# Mutating a minibinder against a putative sensory transduction regulator from Oceanicella actignis

Target sequence: MKHLRAAALAAAVALAPLGGAGAANVEADNPWRIAQILQKEGYKAELGVTSKGAPKIESAAEGKKFTVFFYGCANGQDCKSIQFSSGFRNKSPITAAKVNEWNLGKRFARAVSTDKGDAFLRMDVNMKNGGVSQATFENSLALWSLLLADFKRHIGWR

Starting binder: VDPNFVKLGMPFLEKILKYIASGGKADTANDAGDPDADKPDLSKEERLANMLKNFAHFLKELAKQ

Here is the predicted structure of the unmutated complex.
């Protein structure tokens, strides 16, 4: 009896270290590693540079294109934070009231509307002072994908 | 050949070569969401320099593996 319980606990302990612990932190100063993690997690990743000189990564999730923008950069290098961003245009304008309804009921990703009836969904990740763990970044990426799908439904995007 | 070079490095190098061949014409279609869109654009030469620095950074990271 006692030996069977000890064996079960040993098996549970042997499985516990399967988490993402031990990998180096993810920092905004390394857009190439962020792109590699996107690819590892099954997302396309195309590195680029914006017309302002900062890195960017173009990707997609849930049938919707999105961009990872990089901020706090010095001459396009040593960036401090990222933002997941996706733009939306419907046949009917997306109203400020519609995006405010989202913002009242949702956390992590904020929505904005434009004068032209477009919307953006945005989620920032602060990576200043040593970045975030790889597990936290992967969780943020998965969360972004879920929120992207939810926002598509919220605004009726096709 | 390194899979990361094939998956990430080669497409970015192709992007650099296309930028040079077009005389500095960029695909900015997906940049509309950038909160910094109101800041002045870099010159064609400055943007190319930042692309080359980013690619050099990639090669340095690849060499660490």

The site includes a target helix bearing Trp32, Ala35 and Gln36, a strand running from Glu46 to Thr50, and the turn at Ser51 and Lys52. The 65-residue binder meets it with two helices and the long loop between them. All structures here are computed, so every effect on binding is a prediction, not a measurement.

## 1. p.Asp36Phe

Problem: Is predicted binding impaired by p.Asp36Phe, in the binder's loop?

Solution: Yes, severely. Asp36 only grazes target Lys52 and Tyr71, yet the mutant cannot be placed reliably. Those contacts do not explain the loss; the loop may need a small, polar residue here. The starting design stays.

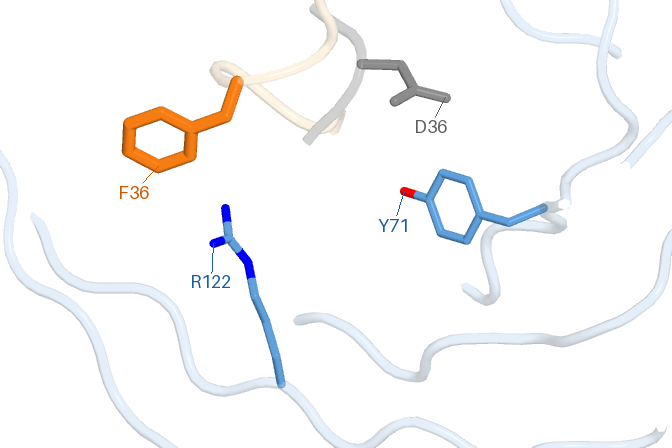
p.Asp36Phe overlaid on the earlier pose near target Tyr71 and Arg122, with the old side chain gray, the new one orange and target residues blue. Here and below, any dashes link polar atoms that lie close in one sampled model; the text goes by what most predictions agree on, which may be fewer bonds.

## 2. p.Met51Pro

Problem: Does p.Met51Pro, in the second helix, leave predicted affinity intact?

Solution: No, it drops sharply. Met51 rests against target Val49, whereas the mutant has no dependable pose. Proline lacks the backbone NH that a helix uses for hydrogen bonding, so it probably distorts this one. The mutation is discarded.

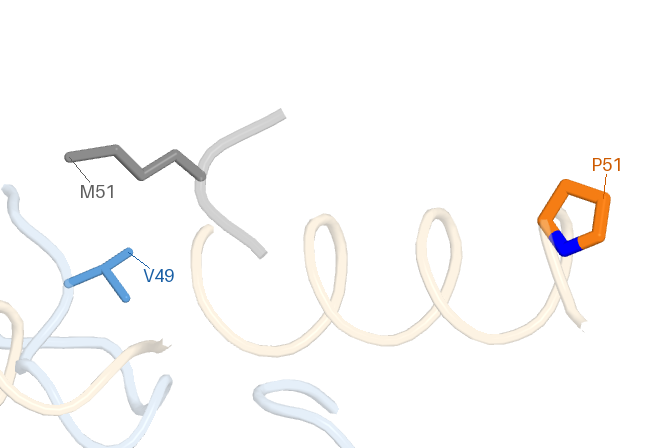
p.Met51Pro overlaid on the earlier pose beside target Val49.

## 3. p.Leu8Ala

Problem: Is any binding benefit expected from p.Leu8Ala, in the first helix?

Solution: None; it is a predicted liability. Leu8 covers target Trp32, Ala35, Gln36 and Gln39, while alanine reaches only Ala35. Binder Asp2 and Phe5 gain contacts nearby, but apparently cannot replace the lost hydrophobic bulk. Leucine stays.

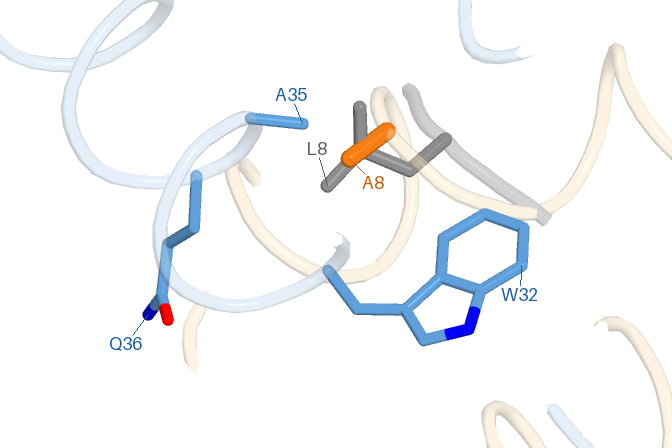
p.Leu8Ala with target Trp32, Ala35 and Gln36, the old binder overlaid on the new pose.

## 4. p.Leu42Phe

Problem: Could you say whether p.Leu42Phe, in the loop, is favourable for binding?

Solution: No, it is predicted to be highly unfavourable. Like leucine, phenylalanine pairs its backbone with target Ser51 and lies against Lys52 and Gly53. However, binder Arg47 loses its hydrogen bond to the target Thr50 backbone, suggesting that the ring crowds its surroundings. It is not adopted.

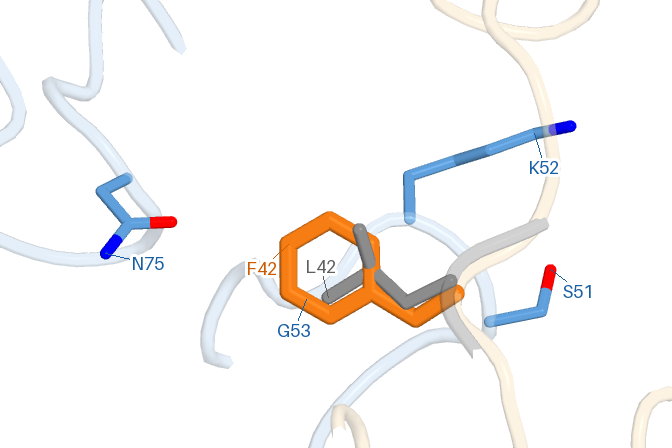
p.Leu42Phe with target Ser51, Lys52, Gly53 and Asn75.

## 5. p.Leu42Glu

Problem: Keep or toss p.Leu42Glu, at the same loop position?

Solution: Toss; modelled binding is far worse. Leucine fits against the target's Ser51–Gly53 turn, but the glutamate design has no reliable pose. A carboxylate may be costly to shield from water here, even with target Lys52 nearby.

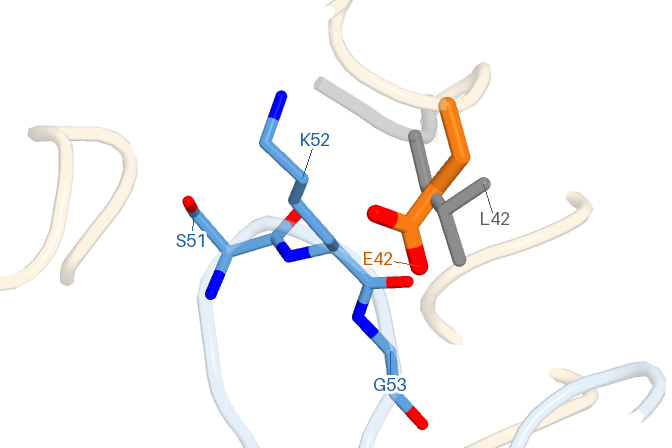
p.Leu42Glu with target Ser51, Lys52 and Gly53.

## 6. p.Phe12Trp

Problem: Is predicted binding impaired by p.Phe12Trp, in the first helix?

Solution: Yes, it is impaired. Both rings contact target Trp32, Leu47, Gly48 and Val49. With tryptophan, though, binder Lys15 leaves target Gly48 and binder Arg47 loses its bond to target Thr50. The larger ring may nudge the binder off the strand, and phenylalanine stays.

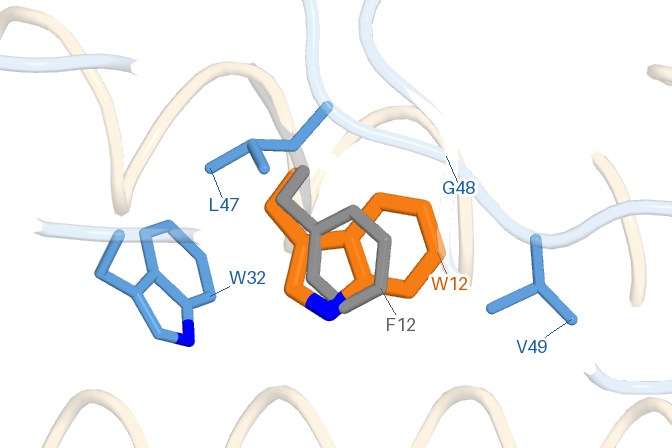
p.Phe12Trp with target Trp32, Leu47, Gly48 and Val49.

## 7. p.Phe12Glu

Problem: Does p.Phe12Glu leave predicted affinity intact?

Solution: Yes, roughly intact. Glutamate keeps phenylalanine's contacts with target Trp32 and Leu47, loses Val49, and hydrogen-bonds to the Gly48 backbone. Binder Lys15 also gains a bond to the target Leu47 backbone. These polar contacts may offset the missing ring, but with no gain the starting design remains best so far.

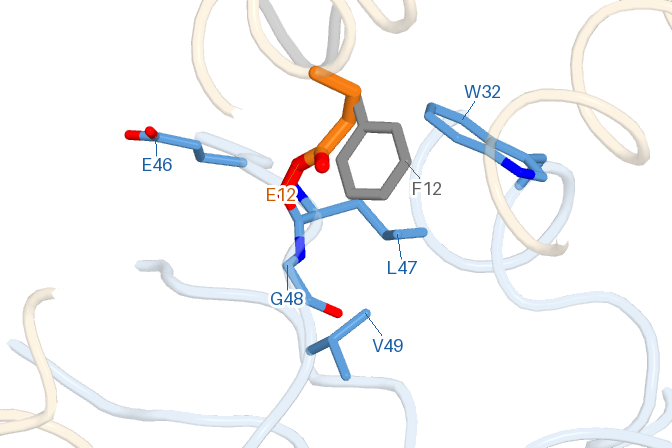
p.Phe12Glu with target Trp32 and Glu46 through Val49.

## 8. p.Asp38Lys

Problem: Is any binding benefit expected from p.Asp38Lys, in the loop?

Solution: Yes, a predicted benefit. Neither residue touches the target consistently, so contacts offer no explanation. Reversing a charge may ease repulsion within this aspartate-rich loop. This becomes the best design so far, and later designs carry Lys38.

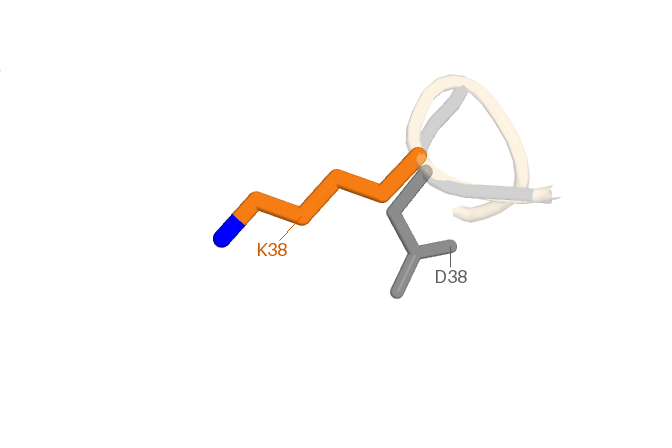
p.Asp38Lys, with no target residue close enough to draw.

## 9. p.His57Gln

Problem: Could you say whether p.His57Gln, in the second helix, is favourable for binding?

Solution: Yes, it is predicted to be favourable. Histidine leans on target Asn30, whereas glutamine hydrogen-bonds to the Asp29 backbone and contacts Trp32. Binder Phe5 also settles against target Trp32 and Gln36, though binder Asn54 loses a hydrogen bond to Trp32. The gain may come from this wider adjustment. Gln57 joins the best design so far.

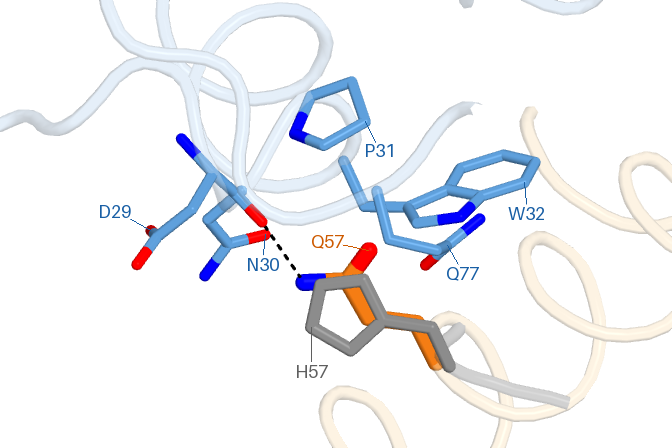
p.His57Gln with target Asp29 through Trp32, and Gln77.

## 10. p.Asn54Leu

Problem: Keep or toss p.Asn54Leu, in the second helix?

Solution: Keep; predicted binding improves. The backbone hydrogen bond to target Trp32 persists, and leucine adds packing against Pro31 and Trp32. A nonpolar side chain probably suits those rings better than an amide does. The best design so far now carries Lys38, Gln57 and Leu54.

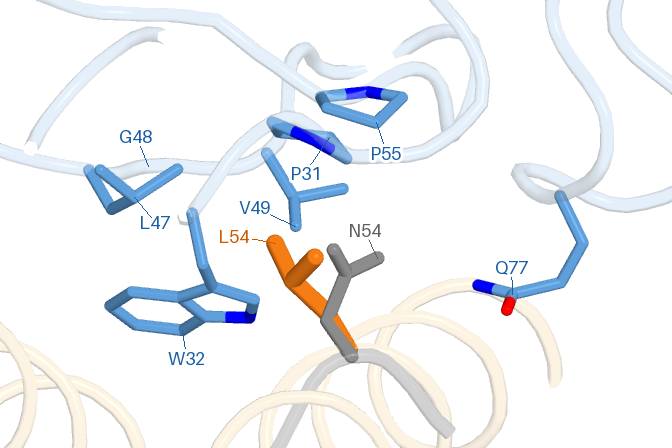
p.Asn54Leu with target Pro31, Trp32, Leu47 through Val49, Pro55 and Gln77.

## 11. p.Asp41Lys

Problem: Is predicted binding impaired by p.Asp41Lys, in the loop?

Solution: No, it is about the same. Lysine still touches target Ser51 but gives up aspartate's hydrogen bond to it and the salt bridge with Lys52. Other loop contacts rearrange, with binder Ala29 meeting target Thr50 and Ser51, which may compensate. Asp41 stays.

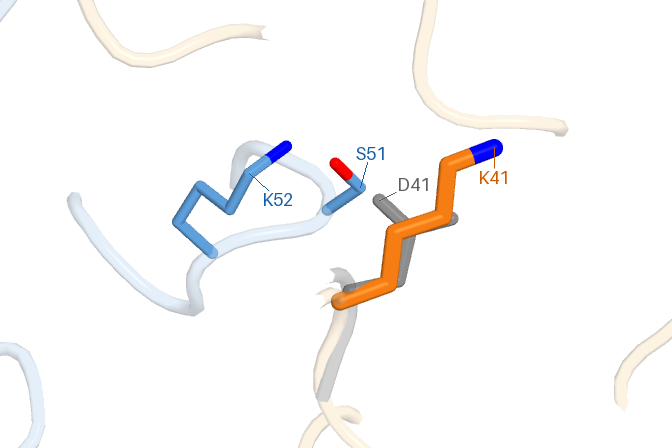
p.Asp41Lys with target Ser51 and Lys52.

## 12. p.Glu61Leu

Problem: Does p.Glu61Leu, late in the second helix, leave predicted affinity intact?

Solution: Yes, essentially intact. Glutamate hydrogen-bonds to target Asn30, while leucine lies against Trp32 instead. A polar contact for a hydrophobic one seems an even trade, and Glu61 stays.

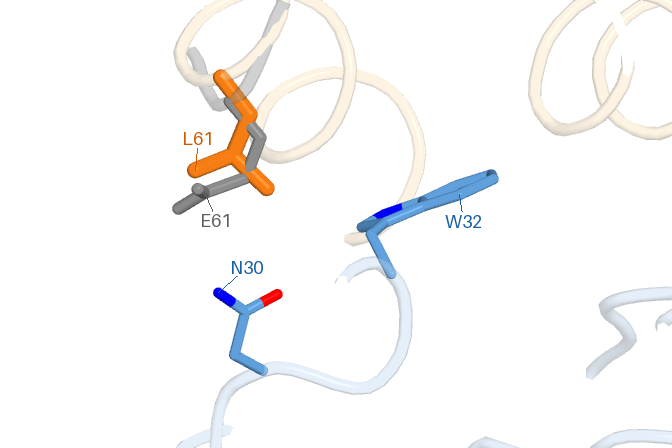
p.Glu61Leu with target Asn30 and Trp32.

## 13. p.Phe12Asp

Problem: Is any binding benefit expected from p.Phe12Asp, in the first helix?

Solution: None; it is a large predicted liability. Aspartate retains target Trp32 but loses phenylalanine's contacts with Leu47, Gly48 and Val49. Glutamate is tolerated in design 7, albeit on the starting sequence, so charge alone is an unlikely cause. Aspartate is probably too short to reach the strand, and is discarded.

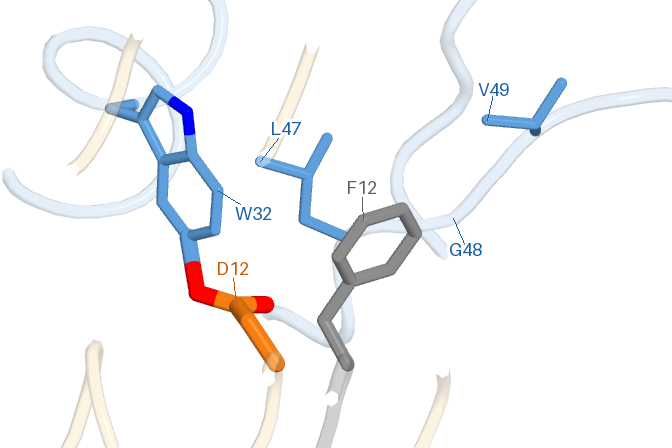
p.Phe12Asp with target Trp32, Leu47, Gly48 and Val49.

## 14. p.Lys39Glu

Problem: Could you say whether p.Lys39Glu, in the loop, is favourable for binding?

Solution: It is predicted to be neutral. Both residues lie against target Lys52 and hydrogen-bond to it through their own backbone, which probably explains why the charge matters little. Lys39 stays.

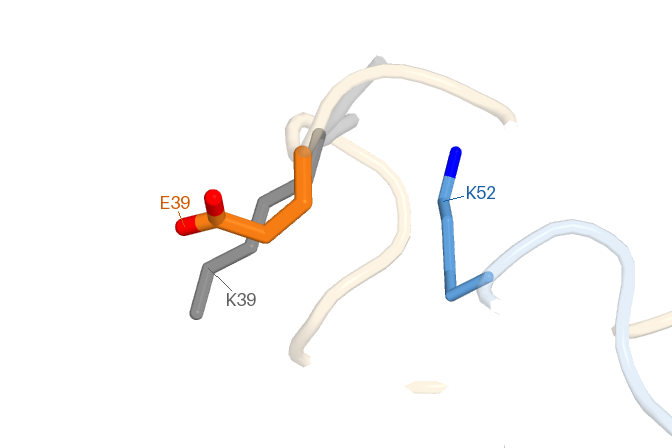
p.Lys39Glu with target Lys52.

## 15. p.Leu42Ala

Problem: Keep or toss p.Leu42Ala, in the loop?

Solution: Either; modelled binding hardly changes. Alanine loses target Gly53 but keeps the Lys52 contact and the backbone pairing with Ser51. Alongside designs 4 and 5, this suggests that the position accepts a smaller nonpolar residue but resists extra bulk or negative charge. Leu42 stays.

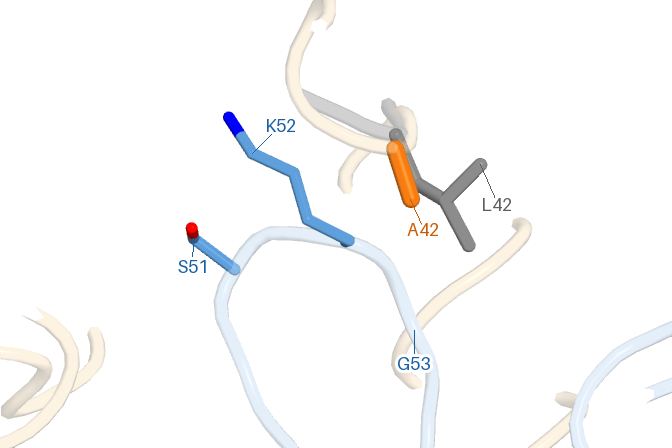
p.Leu42Ala with target Ser51, Lys52 and Gly53.

## 16. p.Lys53His

Problem: Is predicted binding impaired by p.Lys53His, in the second helix?

Solution: No, it is preserved. Both residues touch target Gln77, and histidine adds a hydrogen bond to it. That bond may be worth little more than the bonds to water it replaces. Lys53 stays.

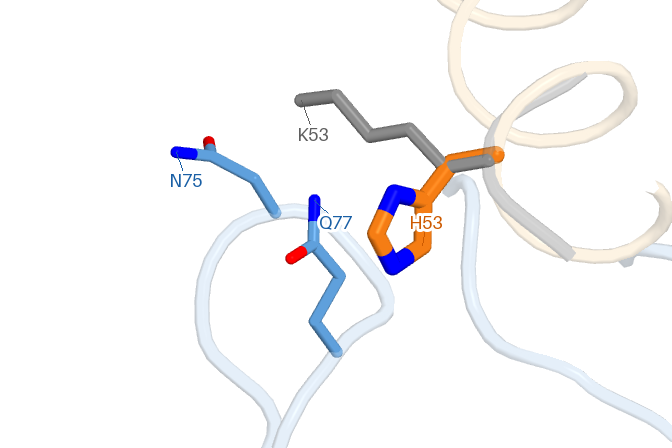
p.Lys53His with target Asn75 and Gln77.

## 17. p.Gln57Glu

Problem: Does p.Gln57Glu, in the second helix, leave predicted affinity intact?

Solution: Yes, about intact. Glutamate gives up target Asp29 and Trp32 and hydrogen-bonds to Gln77. Unlike glutamine, it cannot donate a side-chain hydrogen bond, but a flexible polar residue here seems able to find another partner. Gln57 stays.

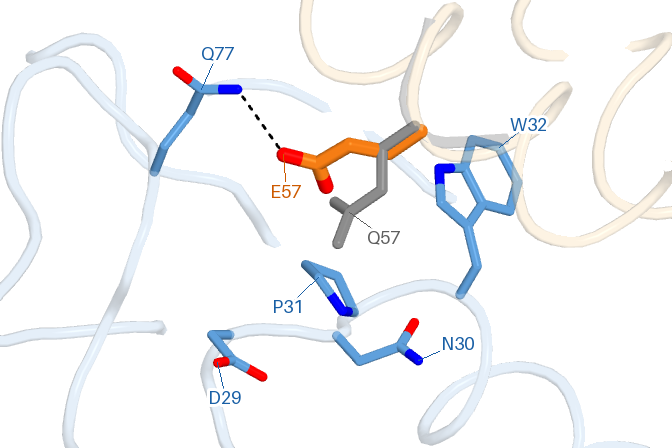
p.Gln57Glu with target Asp29 through Trp32, and Gln77.

## The best design overall

Design 10 combines p.Asp38Lys, p.His57Gln and p.Asn54Leu. It is predicted to bind far better than the starting design, with a confidently modelled interface.

Final binder: VDPNFVKLGMPFLEKILKYIASGGKADTANDAGDPDAKKPDLSKEERLANMLKLFAQFLKELAKQ

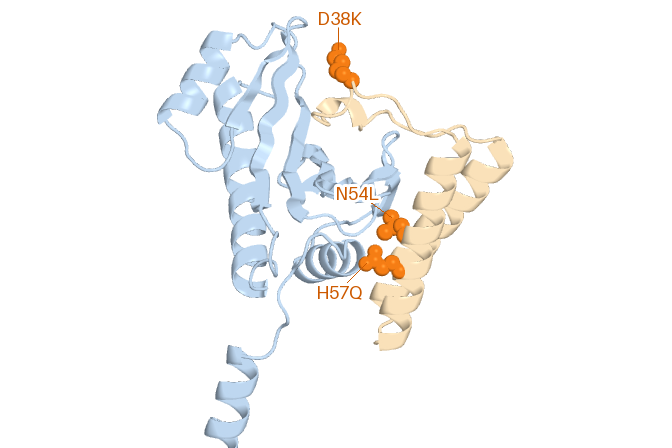
The final complex, with the target pale blue, the binder pale orange and the mutated side chains as orange spheres.

## What this target wants from a binder

The predictions favour hydrophobic cover around target Trp32, supplied by binder Phe5, Leu8, Phe12, Leu54 and Phe58. Leucine outperforms alanine at binder position 8 and asparagine at 54. Position 12 appears to need a side chain that reaches the target's Leu47–Val49 strand without crowding it: phenylalanine or glutamate, rather than tryptophan or aspartate. At 57, glutamine is preferred to histidine, and glutamate does about as well.

The modelled loop holds target Ser51 and Lys52 largely through backbone hydrogen bonds from binder positions 37, 39 and 42, while binder Arg47 bonds to the backbone of target Val49 and Thr50. Leucine or alanine suits position 42, and lysine is favoured over aspartate at 38, away from the target. Positions 39, 41, 53 and 61 each tolerate the substitution tried.

The predictions argue most strongly against phenylalanine at binder position 36, phenylalanine or glutamate at 42, aspartate at 12, and proline within the helix at 51.